Nanobody edits against a cupin barrel protein

The target is a Cupin 2 conserved barrel domain-containing protein from Actinomycetes.

Target sequence, possibly a single domain: MARTGGRDVLVQKVVIDAGGSSGWHHHPGMVIVAVQSGSVTVWDSDCSREQYGPGLPNGSVFVEHGDEPGLVTSTAGATLYATFVAPSSDPPVFRIEDNPQPCP

Starting nanobody, numbered sequentially along the chain: QVQLVESGGGLVQPGRSLRLSCAASGYDIGDDFIAWYRQAPGKQRELVASITSGGEGYYADSVKGRFTISRDNGKNTVYLQMNSLKPEDTAVYYCNVNIGFYWGQGTQVTVSS

This is the structural model for those sequences.
């Protein structure tokens, strides 16, 4: 983790087991996610969804812009690398839990 | 399958100490950013402490100077040393890894006379 220019920056490897889910959450700032292996489905609170992963039509990189509830699921499992860019806080905060949405 | 198991909770008198452990299996915690949360009855889950890959700890104002987070990657375990416990520290304590993908079942800490 690094602190610079009023921002906290975290690069984190994220491993999702088959059938895994992030739970509904949002971020205080932008997150850039690269799917190294496997695939994920990214859901918005309006129940729209996109799939990401190597070789998939939408590509293997996606961006969460913050302040919107989202859900990440993986049927077969995935390994991701996520870069979080958040306003500095003490303690640092990169994820904020939300109530379950009507979807999936 | 990733599992986290918290332990070390209990009933203690105010002013005493407890050491919580969070043992991970099926997942190498490595140098991950890891956190302890707590949830008291009728309240939202709150962040208590977090630890960076470099071992730097951060704390909620309510626990600064009393709690210490640490990690032992060789044992794949994260600890929370809780000193000078107060009744308001009463809660279920949860560890969290993988930025919220994995939570333990929680361990109850009760501080009462």
């Amino acid at each position: 983790m690094a602190r610079t220019g009023g921002r906290d920056v975290l690069v984190q490897k994220v491993v999702i087991d088959a059938g895994g889910s992030s739970g509904w959450h949002h971020h205080p700032g932008m997150v850039i996610v690269a799917v190294q292996s496997g695939s994920v489905t990214v859901w918005d609170s309006d129940c729209s969804r996109e799939q990401y992963g190597p070789g998939l039509p939408n590509g293997s990189v996606f961006v969460e812009h913050g302040d919107e509830p989202g859900l990440v699921t993986s049927t077969a499992g995935a390994t991701l690398y996520a870069t979080f860019v958040a306003p500095s806080s003490d303690p640092p905060v990169f994820r904020i839990e939300d109530n379950p949405q009507p979807c999936p | 399958q990733v599992q986290l198991v918290e332990s070390g909770g209990g009933l203690v008198q105010p002013g005493r100490s407890l050491r919580l452990s969070c043992a991970a299996s099926g997942y190498d915690i490595g140098d991950d950013f890891i956190a302890w949360y707590r949830q008291a009855p009728g309240k939202q889950r709150e962040l208590v402490a977090s630890i960076t890959s470099g071992g730097e700890g951060y704390y909620a104002d309510s626990v600064k100077g009393r709690f210490t987070i640490s990690r032992d990657n060789g044992k794949n375990t994260v600890y929370l040393q809780m000193n000078s416990l107060k009744p308001e520290d009463t809660a279920v304590y949860y560890c969290n890894v993988n930025i919220g993908f994995y939570w333990g079942q929680g361990t109850q800490v009760t501080v009462s006379s």

Every structure and outcome here is a computed prediction, with no binding measurements behind it.

The first design carried p.Asn98Phe/p.Tyr102Arg, both in CDR3. Asn98 lay against target Val14 and hydrogen-bonded to the backbone of Val15, while Tyr102 bonded to the backbones of target Val15 and Asp17. Predicted affinity rose, and this became the current lead. Phe98 covered both valines and Arg102 formed a salt bridge with Asp17, although binder Val2 lost its backbone bond to that aspartate. A ring on a hydrophobic strand and a positive charge beside an acid both make sense, but either could explain the gain.

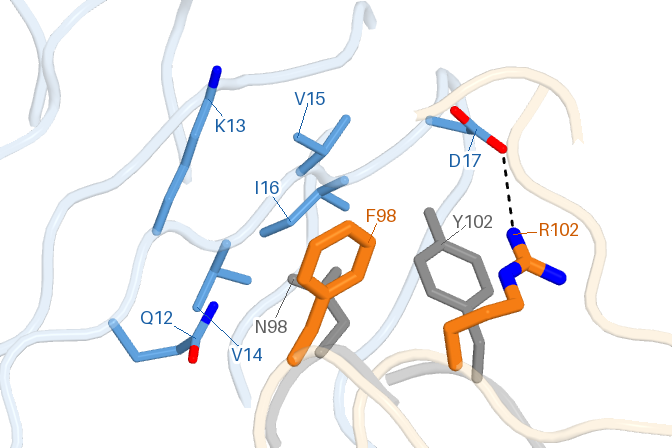
p.Asn98Phe/p.Tyr102Arg near target Val14, Val15 and Asp17, with old side chains gray, new ones orange and target residues blue. Throughout, dashed lines are the polar contacts of just the one model drawn; some don't hold up in repeat predictions, and the text doesn't count them.

Next came p.Phe33Trp/p.Phe101Leu. In CDR1, Phe33 touched target Leu10 and Phe94 and made a backbone hydrogen bond to Gln12. In CDR3, Phe101 touched target Val14, Ile16, Ser21, Ser22 and Val72. The result was a large predicted loss. No reliable binding pose emerged, so crowding by tryptophan is only a guess, and the leucine may have contributed.

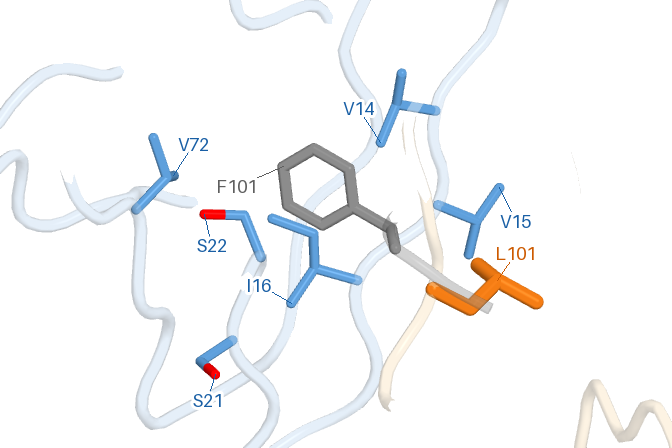
p.Phe101Leu with target Val14, Ile16, Ser21, Ser22 and Val72.

Design 3 tried p.Phe33Tyr/p.Ile34Val, changing that same CDR1 ring and a neighbor with no consistent target contact. It outperformed the current lead in silico, and both edits were kept. Tyr33 preserved the contacts with target Leu10, Phe94 and Gln12, and Val34 made no lasting ones. The contacts do not explain the gain or say which edit supplied it.

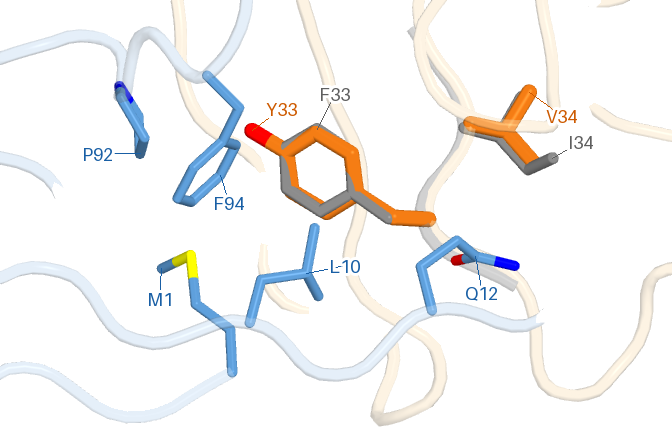
p.Phe33Tyr/p.Ile34Val with target Leu10, Gln12 and Phe94.

In CDR2, p.Thr52Ile replaced a threonine resting against target Met1. The modelled interaction got weaker. Ile52 still touched Met1, and binder Val2 regained its bond to target Asp17, so the contacts offer no clear cause. Extra hydrophobic bulk at the target's N-terminus apparently did not help.

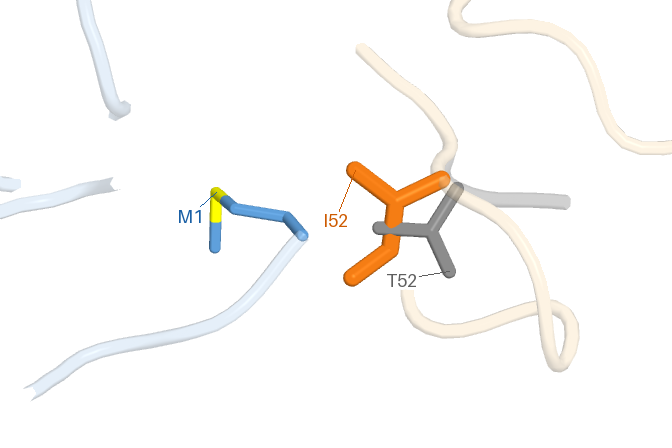
p.Thr52Ile beside target Met1.

The edit p.Ile99Val shortened a CDR3 side chain that touched target Leu10, Gln12, Phe84, Phe94 and Arg95, at a position whose backbone also bonded to Arg95. Predicted affinity fell sharply. Val99 reached only Phe84 and Arg95, and the hydrogen bond disappeared. Isoleucine's extra carbon probably lets it fill this largely hydrophobic site while holding the backbone in place.

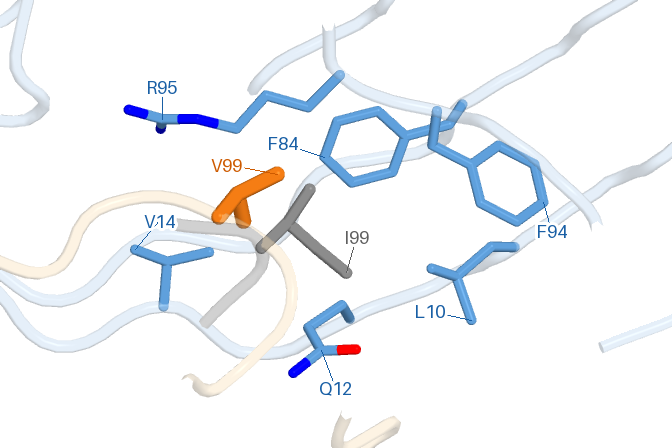
p.Ile99Val among target Leu10, Gln12, Phe84, Phe94 and Arg95.

With p.Phe98Tyr/p.Phe101Gln, both CDR3 phenylalanines changed, one lying on target Val14 and Val15 and the other spanning Val14, Ile16, Ser21, Ser22 and Val72. This was a much poorer predicted binder, and it could not be placed on the target with confidence. Polar groups may be costly against this mostly nonpolar surface, though the two edits could not be separated.

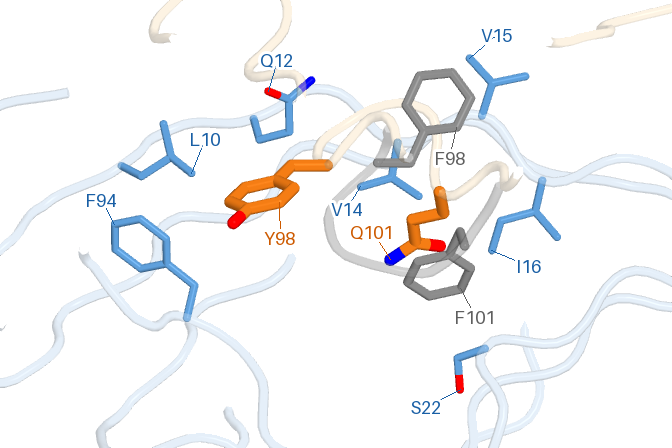
p.Phe98Tyr/p.Phe101Gln laid onto the earlier pose, near target Val14, Val15, Ile16 and Ser22.

Design 7 made the single edit p.Tyr33Leu, where the tyrosine contacted target Leu10 and Phe94 and bonded through its backbone to Gln12. It underperformed in silico. Leu33 kept Leu10 and the hydrogen bond but missed Phe94, while binder Gln1 picked up a contact with target Asp17. An aromatic ring seems better able to span both hydrophobic residues.

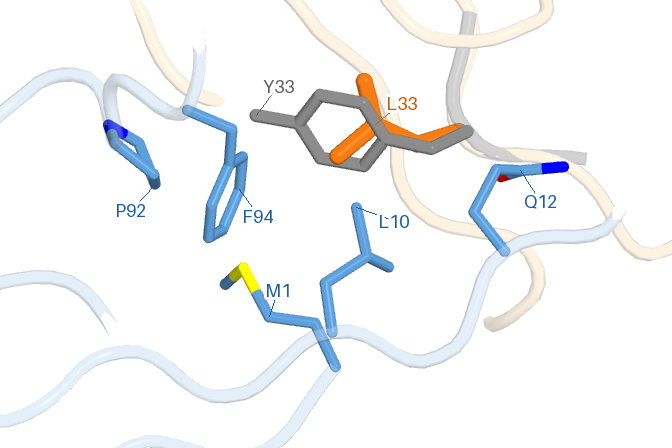
p.Tyr33Leu with target Leu10, Gln12 and Phe94.

The pair p.Tyr33Ile/p.Ile99Arg altered two residues that shared target Leu10, Gln12 and Phe94, with Ile99 also reaching Phe84 and Arg95. The modelled interaction became far weaker, and no dependable pose was found. Arginine would put a positive charge in a greasy site beside Arg95, but losing the ring at binder position 33 may also have hurt.

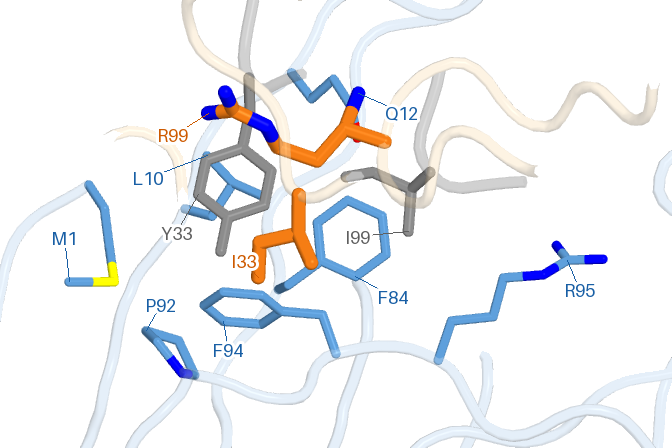
p.Tyr33Ile/p.Ile99Arg around target Leu10, Phe84, Phe94 and Arg95.

Then p.Phe98Asn/p.Arg102Tyr restored the starting residues in place of the ring on target Val14 and Val15 and the salt bridge to Asp17. A large predicted loss followed. The original hydrogen bonds to target Val15 and Asp17 returned, but binder Tyr27, Asp32 and Ile99 lost their packing against target Lys13, Gln12 and Phe94, respectively. This suggests that Phe98 and Arg102, as a pair, also helped seat the surrounding residues.

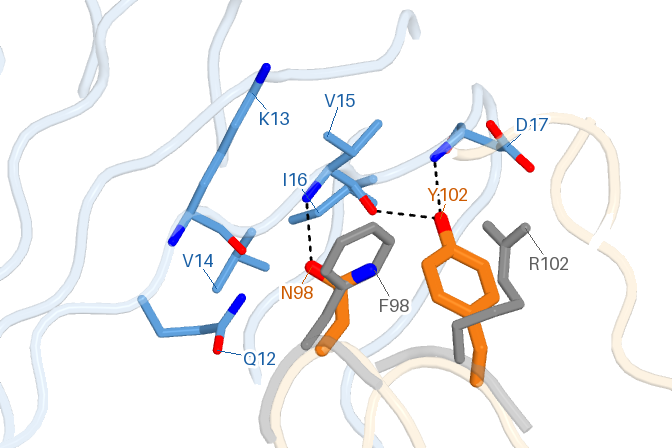
p.Phe98Asn/p.Arg102Tyr along target Val14, Val15 and Asp17.

Design 10 used p.Phe101Ile alone, exchanging the ring that touched target Val14, Ile16, Ser21, Ser22 and Val72. It was a better predicted binder and took over as the current lead. Ile101 touched only Ser22, and binder Tyr27 lost contact with target Val15, so added packing cannot be the explanation. The smaller, branched side chain may have suited the loop's shape better.

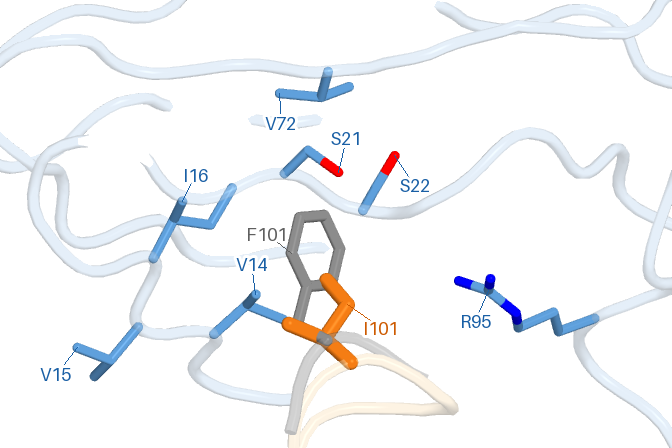
p.Phe101Ile near target Val14, Ile16, Ser21, Ser22 and Val72.

The edit p.Phe98Val put a small aliphatic residue in place of the ring covering target Val14 and Val15. Predicted affinity fell a long way. Val98 instead touched target Phe84 and Phe94 and made a backbone bond to Arg95, while binder Ile99 lost target Leu10 and Gln12. New contacts from binder Val2 and Tyr27 did not compensate. CDR3 seems to have slipped, with the valine intruding on the site Ile99 had filled.

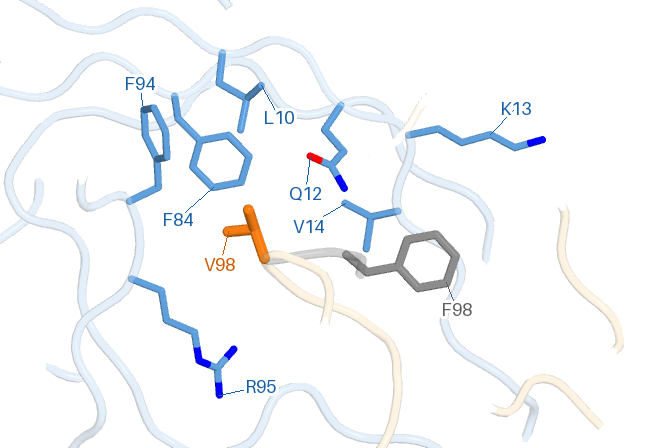
p.Phe98Val with target Val14, Phe84, Phe94 and Arg95.

In p.Asp32Asn/p.Phe98Thr, the same ring changed along with a CDR1 aspartate that touched and hydrogen-bonded to target Gln12. This design badly underperformed in silico. The pose shifted, Asn32 lost the hydrogen bond, and Thr98 moved onto target Leu10, Phe84 and Phe94 and bonded to Gln12. Binder Ile99 traded target Leu10 and Gln12 for Val14. The resemblance to the valine variant points toward position 98, though Asn32 may share the blame.

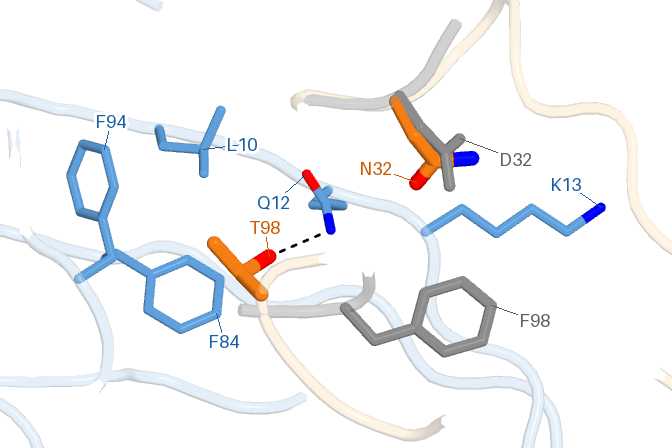
p.Asp32Asn/p.Phe98Thr near target Leu10, Gln12, Phe84 and Phe94, with the old binder laid onto the new pose.

Design 13 carried p.Tyr58Asp/p.Tyr59Trp in CDR2. Tyr58 lay against target Met1, Arg3, Pro91 and Pro92, whereas Tyr59 only grazed Asp90 and Pro91. The modelled interaction weakened greatly, leaving no trustworthy pose. Aromatic rings stack well on prolines, and aspartate would give that up while bringing a negative charge near Asp90. The tryptophan's part remained unknown.

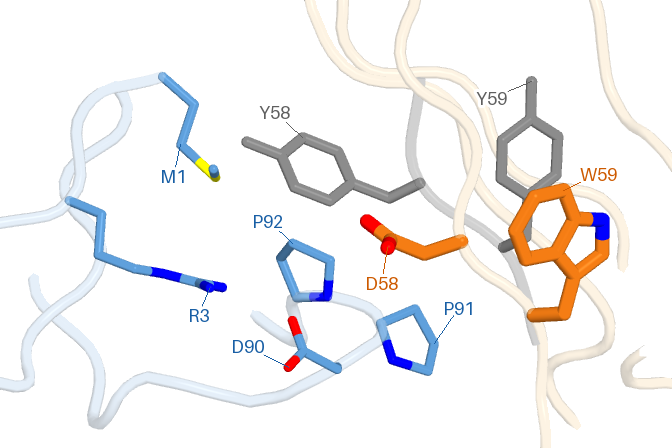
p.Tyr58Asp/p.Tyr59Trp with target Met1, Arg3, Asp90, Pro91 and Pro92.

The combination p.Tyr58Asp/p.Ile99Asp changed that proline-facing tyrosine together with the isoleucine nestled among target Leu10, Phe84, Phe94 and Arg95. It was a far poorer predicted binder, with no convincing placement. Each aspartate had a target arginine nearby, but any attraction was probably outweighed by lost packing and the cost of burying charge.

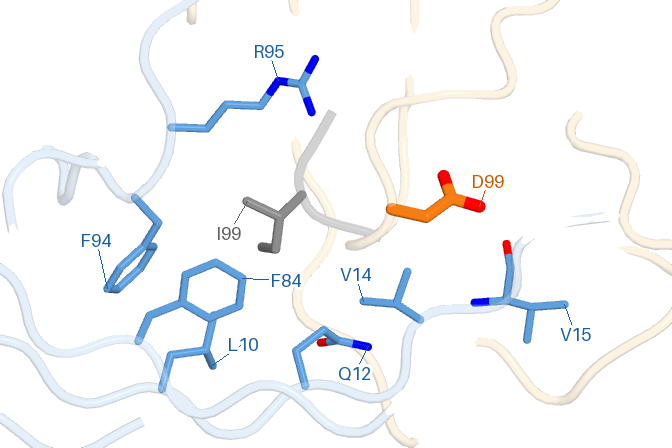
p.Ile99Asp laid onto the earlier pose, among target Leu10, Phe84, Phe94 and Arg95.

Another design, p.Tyr33Ile/p.Phe98Trp, replaced the ring on target Leu10 and Phe94 and the ring on Val14 and Val15. Predicted affinity dropped steeply, and the pose was uncertain. Isoleucine may have lacked reach, as leucine did at position 33, or tryptophan may have been too bulky at 98.

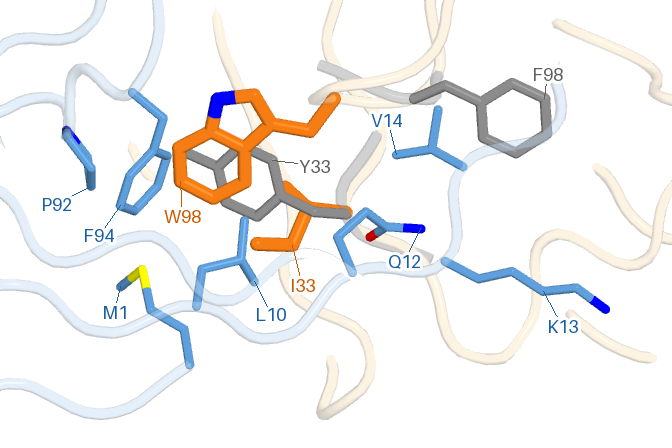
p.Tyr33Ile/p.Phe98Trp laid onto the earlier pose, near target Leu10, Val14 and Phe94.

With p.Tyr33Asn/p.Ser50Asn, the tyrosine on target Leu10 and Phe94 changed alongside a CDR2 serine that just brushed Pro92. The outcome was a large predicted loss, without a credible pose. A short polar amide would be a poor partner for those hydrophobic residues, although Asn50 was never tested alone.

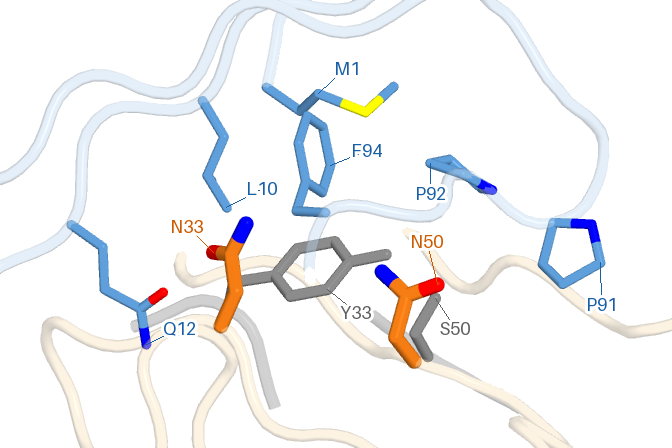
p.Tyr33Asn/p.Ser50Asn with target Leu10, Pro92 and Phe94.

The best overall was design 10, carrying p.Phe33Tyr/p.Ile34Val/p.Asn98Phe/p.Phe101Ile/p.Tyr102Arg. It was a far better predicted binder than the starting nanobody, and its interface was modelled with confidence.

Final sequence: QVQLVESGGGLVQPGRSLRLSCAASGYDIGDDYVAWYRQAPGKQRELVASITSGGEGYYADSVKGRFTISRDNGKNTVYLQMNSLKPEDTAVYYCNVFIGIRWGQGTQVTVSS

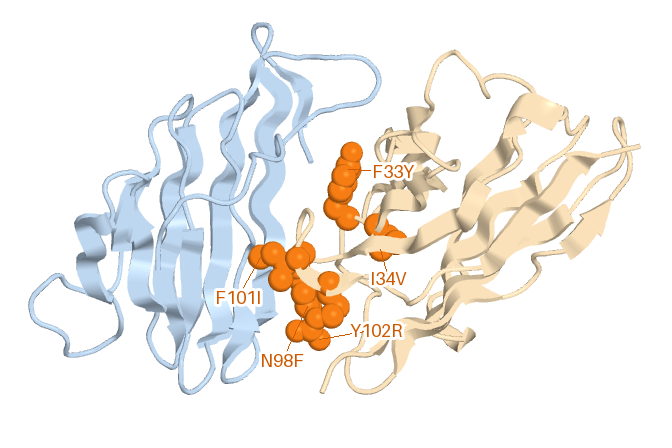
The final complex, with the target pale blue, the binder pale orange and side chains that differ from the start as orange spheres.

The predictions favored a hydrophobic center built on three binder positions. These were isoleucine at 99 against target Leu10, Phe84, Phe94 and Arg95, phenylalanine at 98 over target Val14 and Val15, and a ring at 33, tyrosine in the best design, spanning target Leu10 and Phe94. Isoleucine was preferred to phenylalanine at 101 despite touching less of the target.

Around that center, the favored design paired binder Arg102 with target Asp17, binder Asp32 with target Gln12, and framework Lys64 with target Asp90, and laid binder Tyr58 on target Pro91 and Pro92. None of these was tested in isolation. The clearest things to avoid were smaller side chains at 98 or 99, leucine at 33 and isoleucine at 52. The predictions also went against tryptophan at 33 or 98 and charges at 58 or 99, though only in paired edits.